Side-chain swaps in a minibinder for a HicB family antitoxin

The target is a HicB family antitoxin from a type II toxin-antitoxin system, possibly a single domain of the protein. Its binding site combines a strand with accessible backbone and a neighbouring helix, with nonpolar side chains bordered by acidic ones.

Target sequence: MKKNLPDRYFYPAVFIYEDGQEIAVDFPDLGVATSGTSEDDALLSARELLGCVMCGLEEDGEPIPAPSALSAIQPKENERVVLVDAYMPSVRLASVNRSVNRTVTLPAWLNAAALERNVNFSQVLQDALKHQLHLA

The starting binder has 71 residues in three helices: SEESRKQLKLMAYSFEYLAANVLEEDREELLELFEEFIRRWEAAGGNSKEIGREYSMKMFALYKEILRRNQ

All structures and outcomes here are computed, and none comes from a binding measurement. Each candidate makes one swap in the baseline, the best binder so far, and is judged against it.

1. What happens with tryptophan in place of Asn21 in the binder's first helix? Prediction: The modelled interaction gets weaker, so the baseline stays. Asn21 only grazes target Arg98. The larger tryptophan rests against target Ala94, while binder Tyr17 loses its hydrogen bond to target Glu48. The new contact probably does not repay that loss.

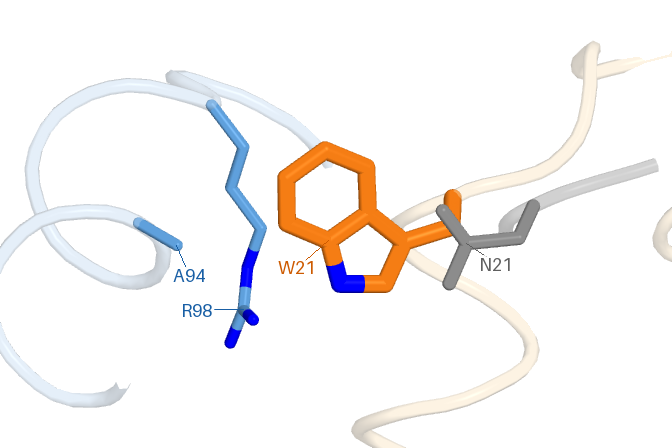
Tryptophan (new side chain, orange) in place of Asn21 (old, gray), with target Ala94 and Arg98 in blue. These views use one predicted model apiece and draw its polar contacts as dashes; the text counts only contacts that most of the models share.

2. How does the binder fare with glutamate in place of Arg53 in its third helix? Prediction: Computed binding is about the same, and Arg53 is retained. Its salt bridge to target Asp26 gives way to neighbouring negative charges, and the binder shifts. Glutamate still touches target Asp26 and Ala33, but the contacts do not explain why reversing the charge costs so little.

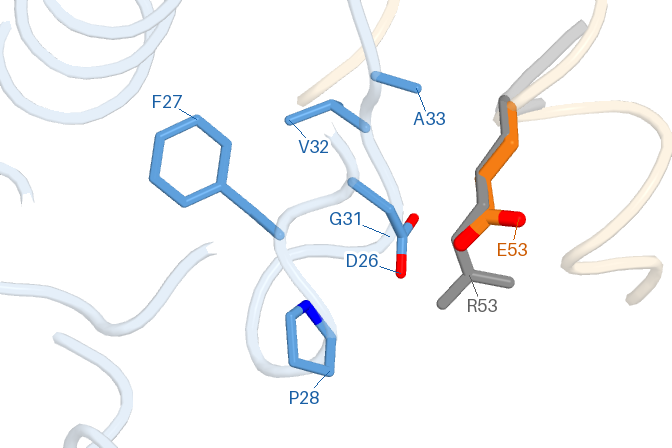
Glutamate in place of Arg53, with target residues including Asp26 and Ala33.

3. What does arginine in place of Tyr63 do in the third helix? Prediction: The swap is predicted to be harmless, with no gain to carry forward. Tyrosine's hydrogen bond to target Glu48 becomes a salt bridge, so either side chain offers that carboxylate a partner.

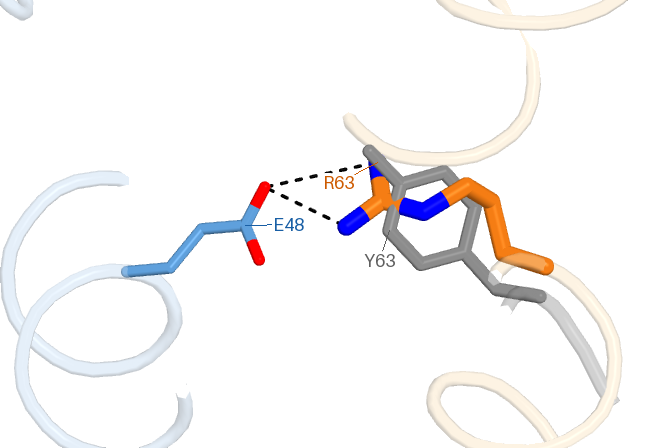
Arginine in place of Tyr63, with target Glu48.

4. What about leucine in place of Tyr63? Prediction: Computed binding goes down sharply, and tyrosine stays. No reliable bound arrangement emerges, so leucine's contacts are unknown. Tyrosine and arginine can both reach and bond to target Glu48, whereas leucine is shorter and nonpolar, which suggests that this polar link matters.

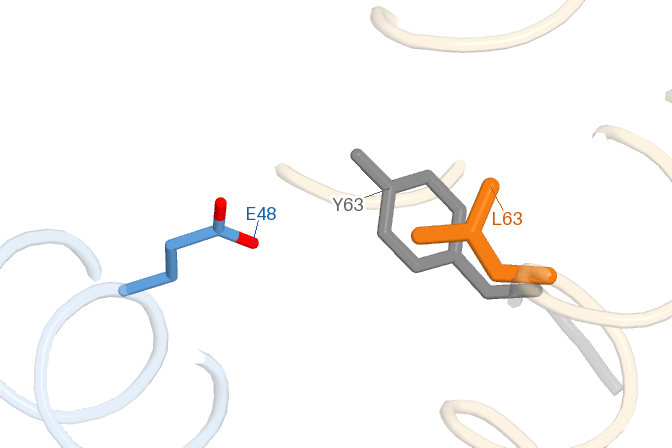
Leucine in place of Tyr63, with target Glu48.

5. What follows from asparagine in place of Tyr17 in the first helix? Prediction: The swap is predicted to weaken binding and is set aside. Tyr17 hydrogen-bonds to target Glu48 and lies against it, Cys52 and Arg98. Asparagine keeps only the Cys52 contact, apparently being too short to span the same surface.

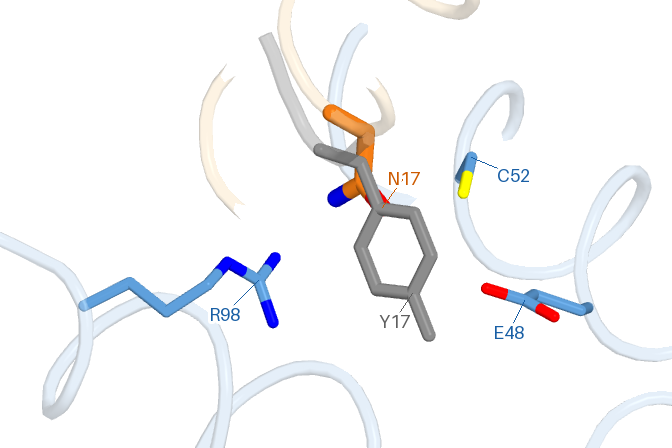
Asparagine in place of Tyr17, with target Glu48, Cys52 and Arg98.

6. How does valine in place of Gly52, in the third helix, affect the design? Prediction: The modelled interaction gets much stronger, and this candidate becomes the baseline. Glycine brushes target Gly31, and valine only lightly meets Gly31 and Val32, but binder Leu10 now settles against target Val32. Such modest changes hardly explain the size of the gain. Replacing flexible glycine may steady the helix or fill a gap.

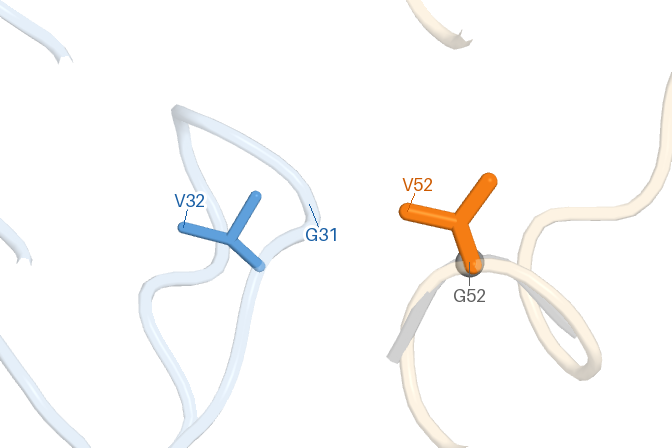
Valine in place of Gly52, with target Gly31 and Val32.

7. What is the effect of valine in place of Phe60 in the third helix? Prediction: The swap is predicted to be very harmful, so phenylalanine remains. Its ring sits against target Thr34, Glu48, Leu49 and Cys52, spanning strand and helix. With valine, the binder cannot be placed with confidence, plausibly because the small side chain leaves that space unfilled.

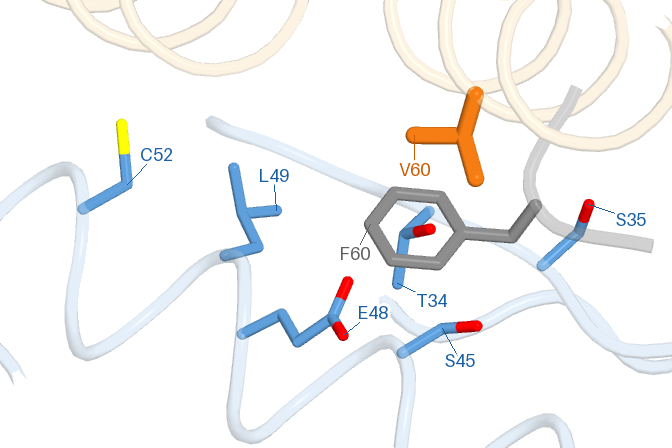
Valine in place of Phe60, with target residues including Thr34, Glu48, Leu49 and Cys52.

8. What happens with alanine in place of Leu18 in the first helix? Prediction: Computed binding goes up, and Ala18 joins Val52 in the baseline. Neither leucine nor alanine has a lasting target contact. Elsewhere, binder Tyr13 gains a hydrogen bond to the backbone of target Gly56, and binder Phe34 and Met57 meet target Leu133 and Ser35, respectively. Binder Leu10, Ser56 and Met57 lose their respective packing against target Leu57, Ala33 and Ala24. The benefit seems indirect, perhaps arising from how the binder's helices fit together.

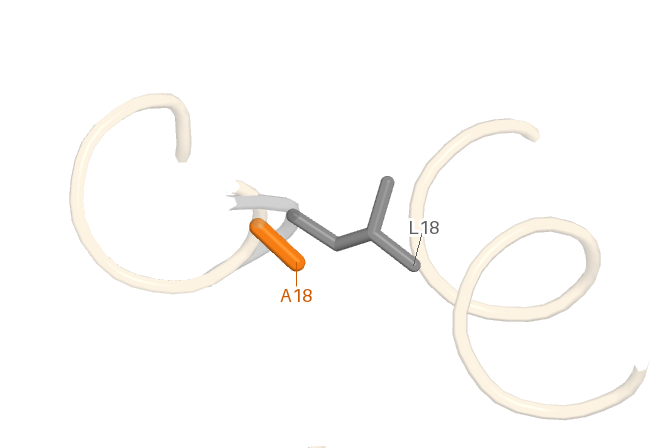
Alanine in place of Leu18, with no target residue near enough to draw.

9. How does lysine in place of Ile38 fare in the second helix? Prediction: The modelled interaction gets much weaker, and the swap is dropped. Neither side chain steadily touches the target, yet the binder moves. Binder Met57 loses its backbone hydrogen bond to target Ala33, and binder Leu10 and Phe34 leave target Val32 and Leu133. New contacts form, from binder Gln7 to target Gly31 and from Leu10 to target Leu30. A charge here may disturb the nonpolar core that aligns the binding helices.

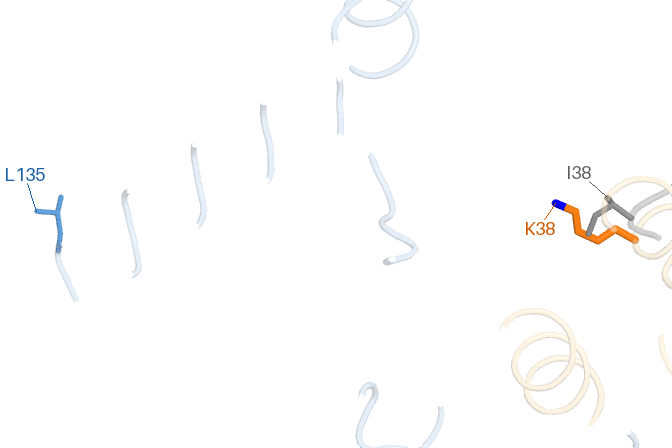
Lysine in place of Ile38, with target Leu135.

10. What does isoleucine in place of Ser14 do in the first helix? Prediction: The swap is predicted to strengthen binding and enters the baseline. Serine scarcely reaches target Leu49 and Cys52, whereas isoleucine nestles against target Val32 and Leu49. A larger hydrocarbon side chain probably suits this nonpolar patch better than a small hydroxyl-bearing one.

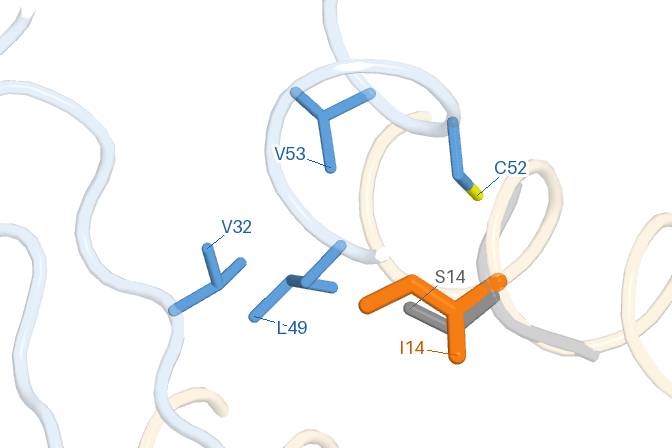
Isoleucine in place of Ser14, with target Val32, Leu49, Cys52 and Val53.

11. What comes of arginine in place of Met57 in the third helix? Prediction: Computed binding holds roughly level, and methionine stays. Both residues lie along target Ala33, Thr34 and Ser35 and make the backbone-to-backbone hydrogen bond with Ala33, which needs no particular side chain. Binder Arg53 loses its salt bridge to target Asp26, again with little apparent cost.

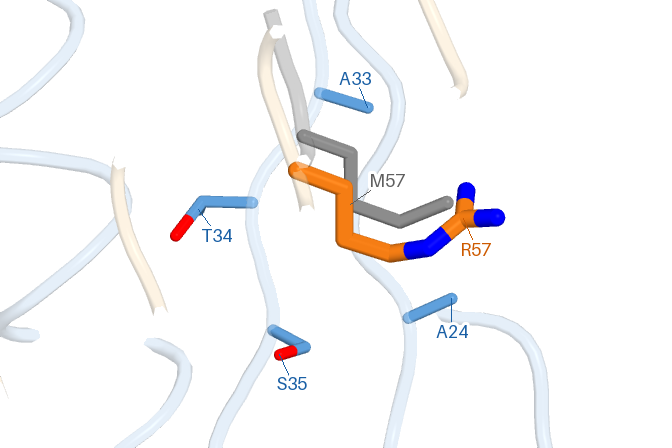
Arginine in place of Met57, with target Ala24, Ala33, Thr34 and Ser35.

12. How does the design respond to histidine in place of Phe60? Prediction: The modelled interaction is about as strong, and the baseline stands. Histidine keeps the ring's contacts with target Thr34, Ser45 and Glu48, loses Leu49, and adds hydrogen bonds to Thr34 and Glu48. Binder Lys64 also gains a hydrogen bond to target Ser45. Set beside valine, this suggests that a flat ring matters more than a purely nonpolar surface.

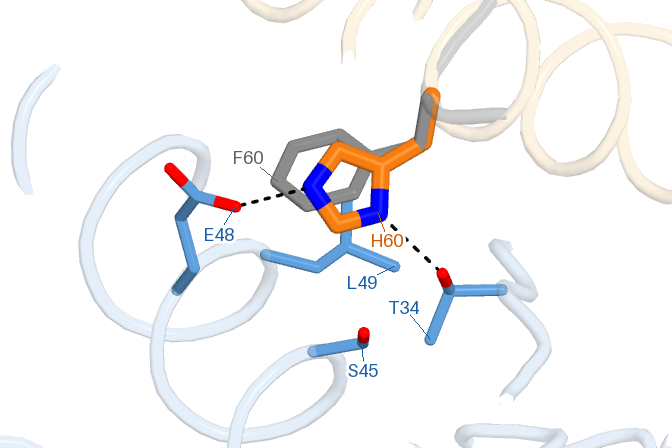
Histidine in place of Phe60, with target Thr34, Ser45, Glu48 and Leu49.

13. What happens with lysine in place of Ile14? Prediction: Computed binding goes down steeply, so isoleucine is kept. Lysine still touches target Leu49 but leaves Val32 and hydrogen-bonds to the backbone of target Ala33. The binder shifts, and its Met57 loses both the Ala33 backbone bond and contact with target Ser35. A charge in this nonpolar patch seems to find a partner at the expense of the fit along the strand.

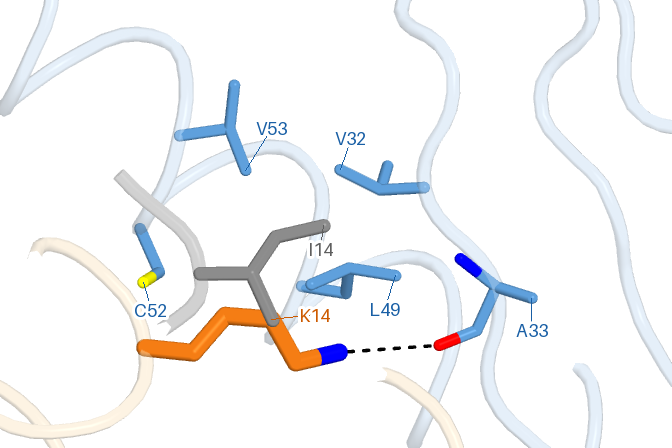
Lysine in place of Ile14, with target residues including Val32, Ala33 and Leu49.

14. What is the effect of valine in place of Tyr13 in the first helix? Prediction: The swap is predicted to be harmless, though it is not adopted. Tyrosine covers target Gly56, Leu57 and Asp60 and hydrogen-bonds to Asp60. Valine meets target Cys52 and Gly56 as the binder repositions, and binder Lys9 trades its salt bridge with target Glu62 for packing against Asp60. The new contacts may offset those lost.

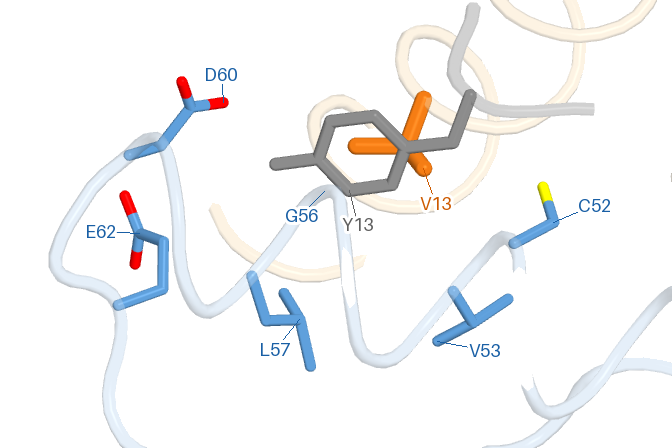
Valine in place of Tyr13, with target residues including Cys52, Gly56, Leu57 and Asp60.

15. What follows from glycine in place of Arg39 in the second helix? Prediction: Computed binding is essentially unchanged, as is the baseline. Neither residue keeps up a target contact, which may explain the tolerance. Binder Lys64 gains a hydrogen bond to target Ser45 without evident benefit.

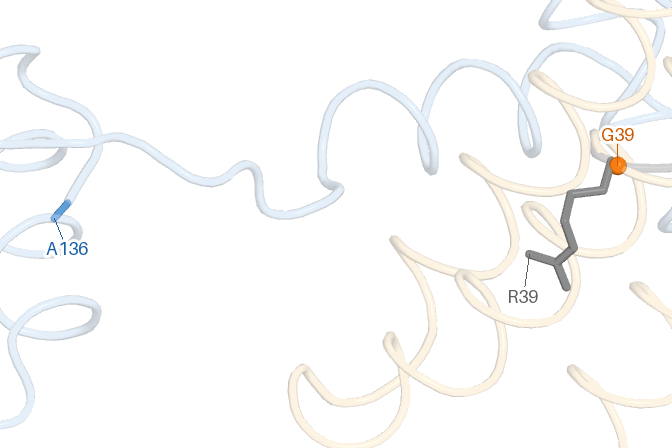
Glycine in place of Arg39, with target Ala136.

16. How does lysine in place of Arg5 fare near the start of the first helix? Prediction: The modelled interaction stays about the same, and arginine remains. Its salt bridge to target Glu62 disappears, as does that between binder Lys9 and target Asp60, while binder Lys64 bonds to target Ser45. These peripheral charge pairs probably contribute little because water competes for them.

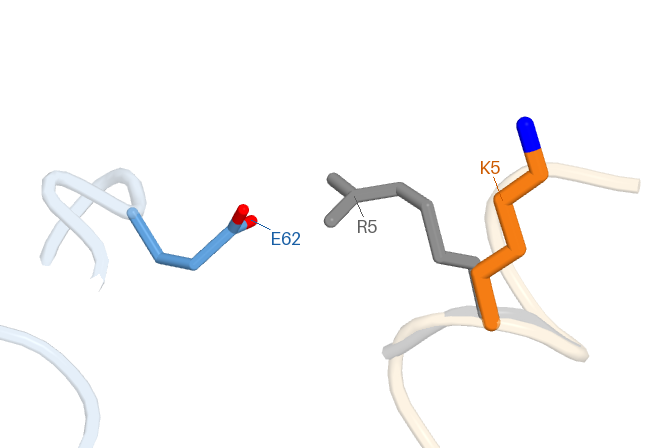
Lysine in place of Arg5, with target Glu62.

17. What does threonine in place of Glu24 do in the second helix? Prediction: The swap is predicted to be neutral and is not carried forward. Neither side chain engages the target consistently. The hydrogen bond from binder Lys64 to target Ser45 appears here too, again with no clear effect.

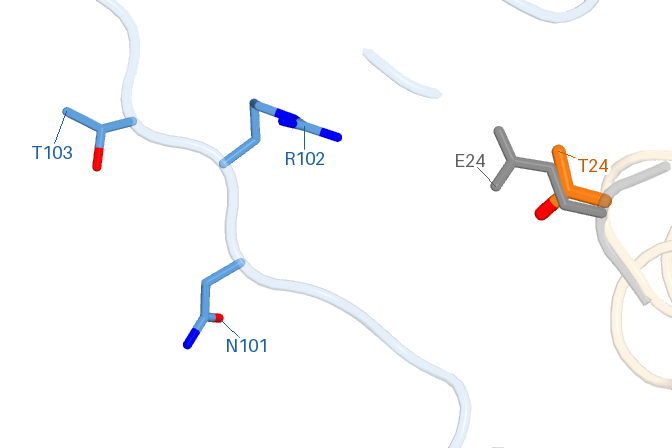
Threonine in place of Glu24, with target Asn101, Arg102 and Thr103.

The best design overall is candidate 10, which combines isoleucine in place of Ser14, alanine in place of Leu18 and valine in place of Gly52. Its computed binding is far stronger than the starting binder's, and its interface is predicted with confidence.

Final sequence: SEESRKQLKLMAYIFEYAAANVLEEDREELLELFEEFIRRWEAAGGNSKEIVREYSMKMFALYKEILRRNQ

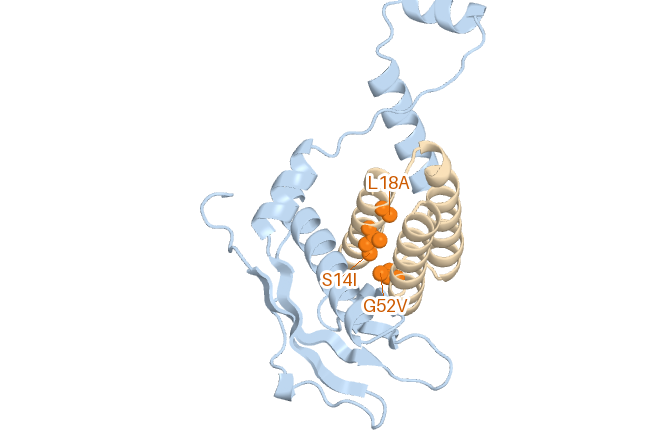
The final complex, with the target pale blue, the binder pale orange and side chains that differ from the start as orange spheres.

Against this target, the predictions favor an interface carried by the binder's first and third helices. They favor a nonpolar side chain at binder position 14 against target Val32 and Leu49, a ring at position 60 between strand and helix, and long hydrogen-bond donors at 17 and 63 for target Glu48. The backbone bond from binder position 57 to target Ala33 appears worth preserving. Binder Ser56 and Lys64 also bond to that strand, though no swap tests them. Valine at 52 and alanine at 18 are preferred, probably for indirect reasons.

The predictions tolerate valine at binder position 13 and the loss of salt bridges from 5, 9 and 53. They argue against lysine at 14 or 38, tryptophan at 21, asparagine at 17, valine at 60 and leucine at 63.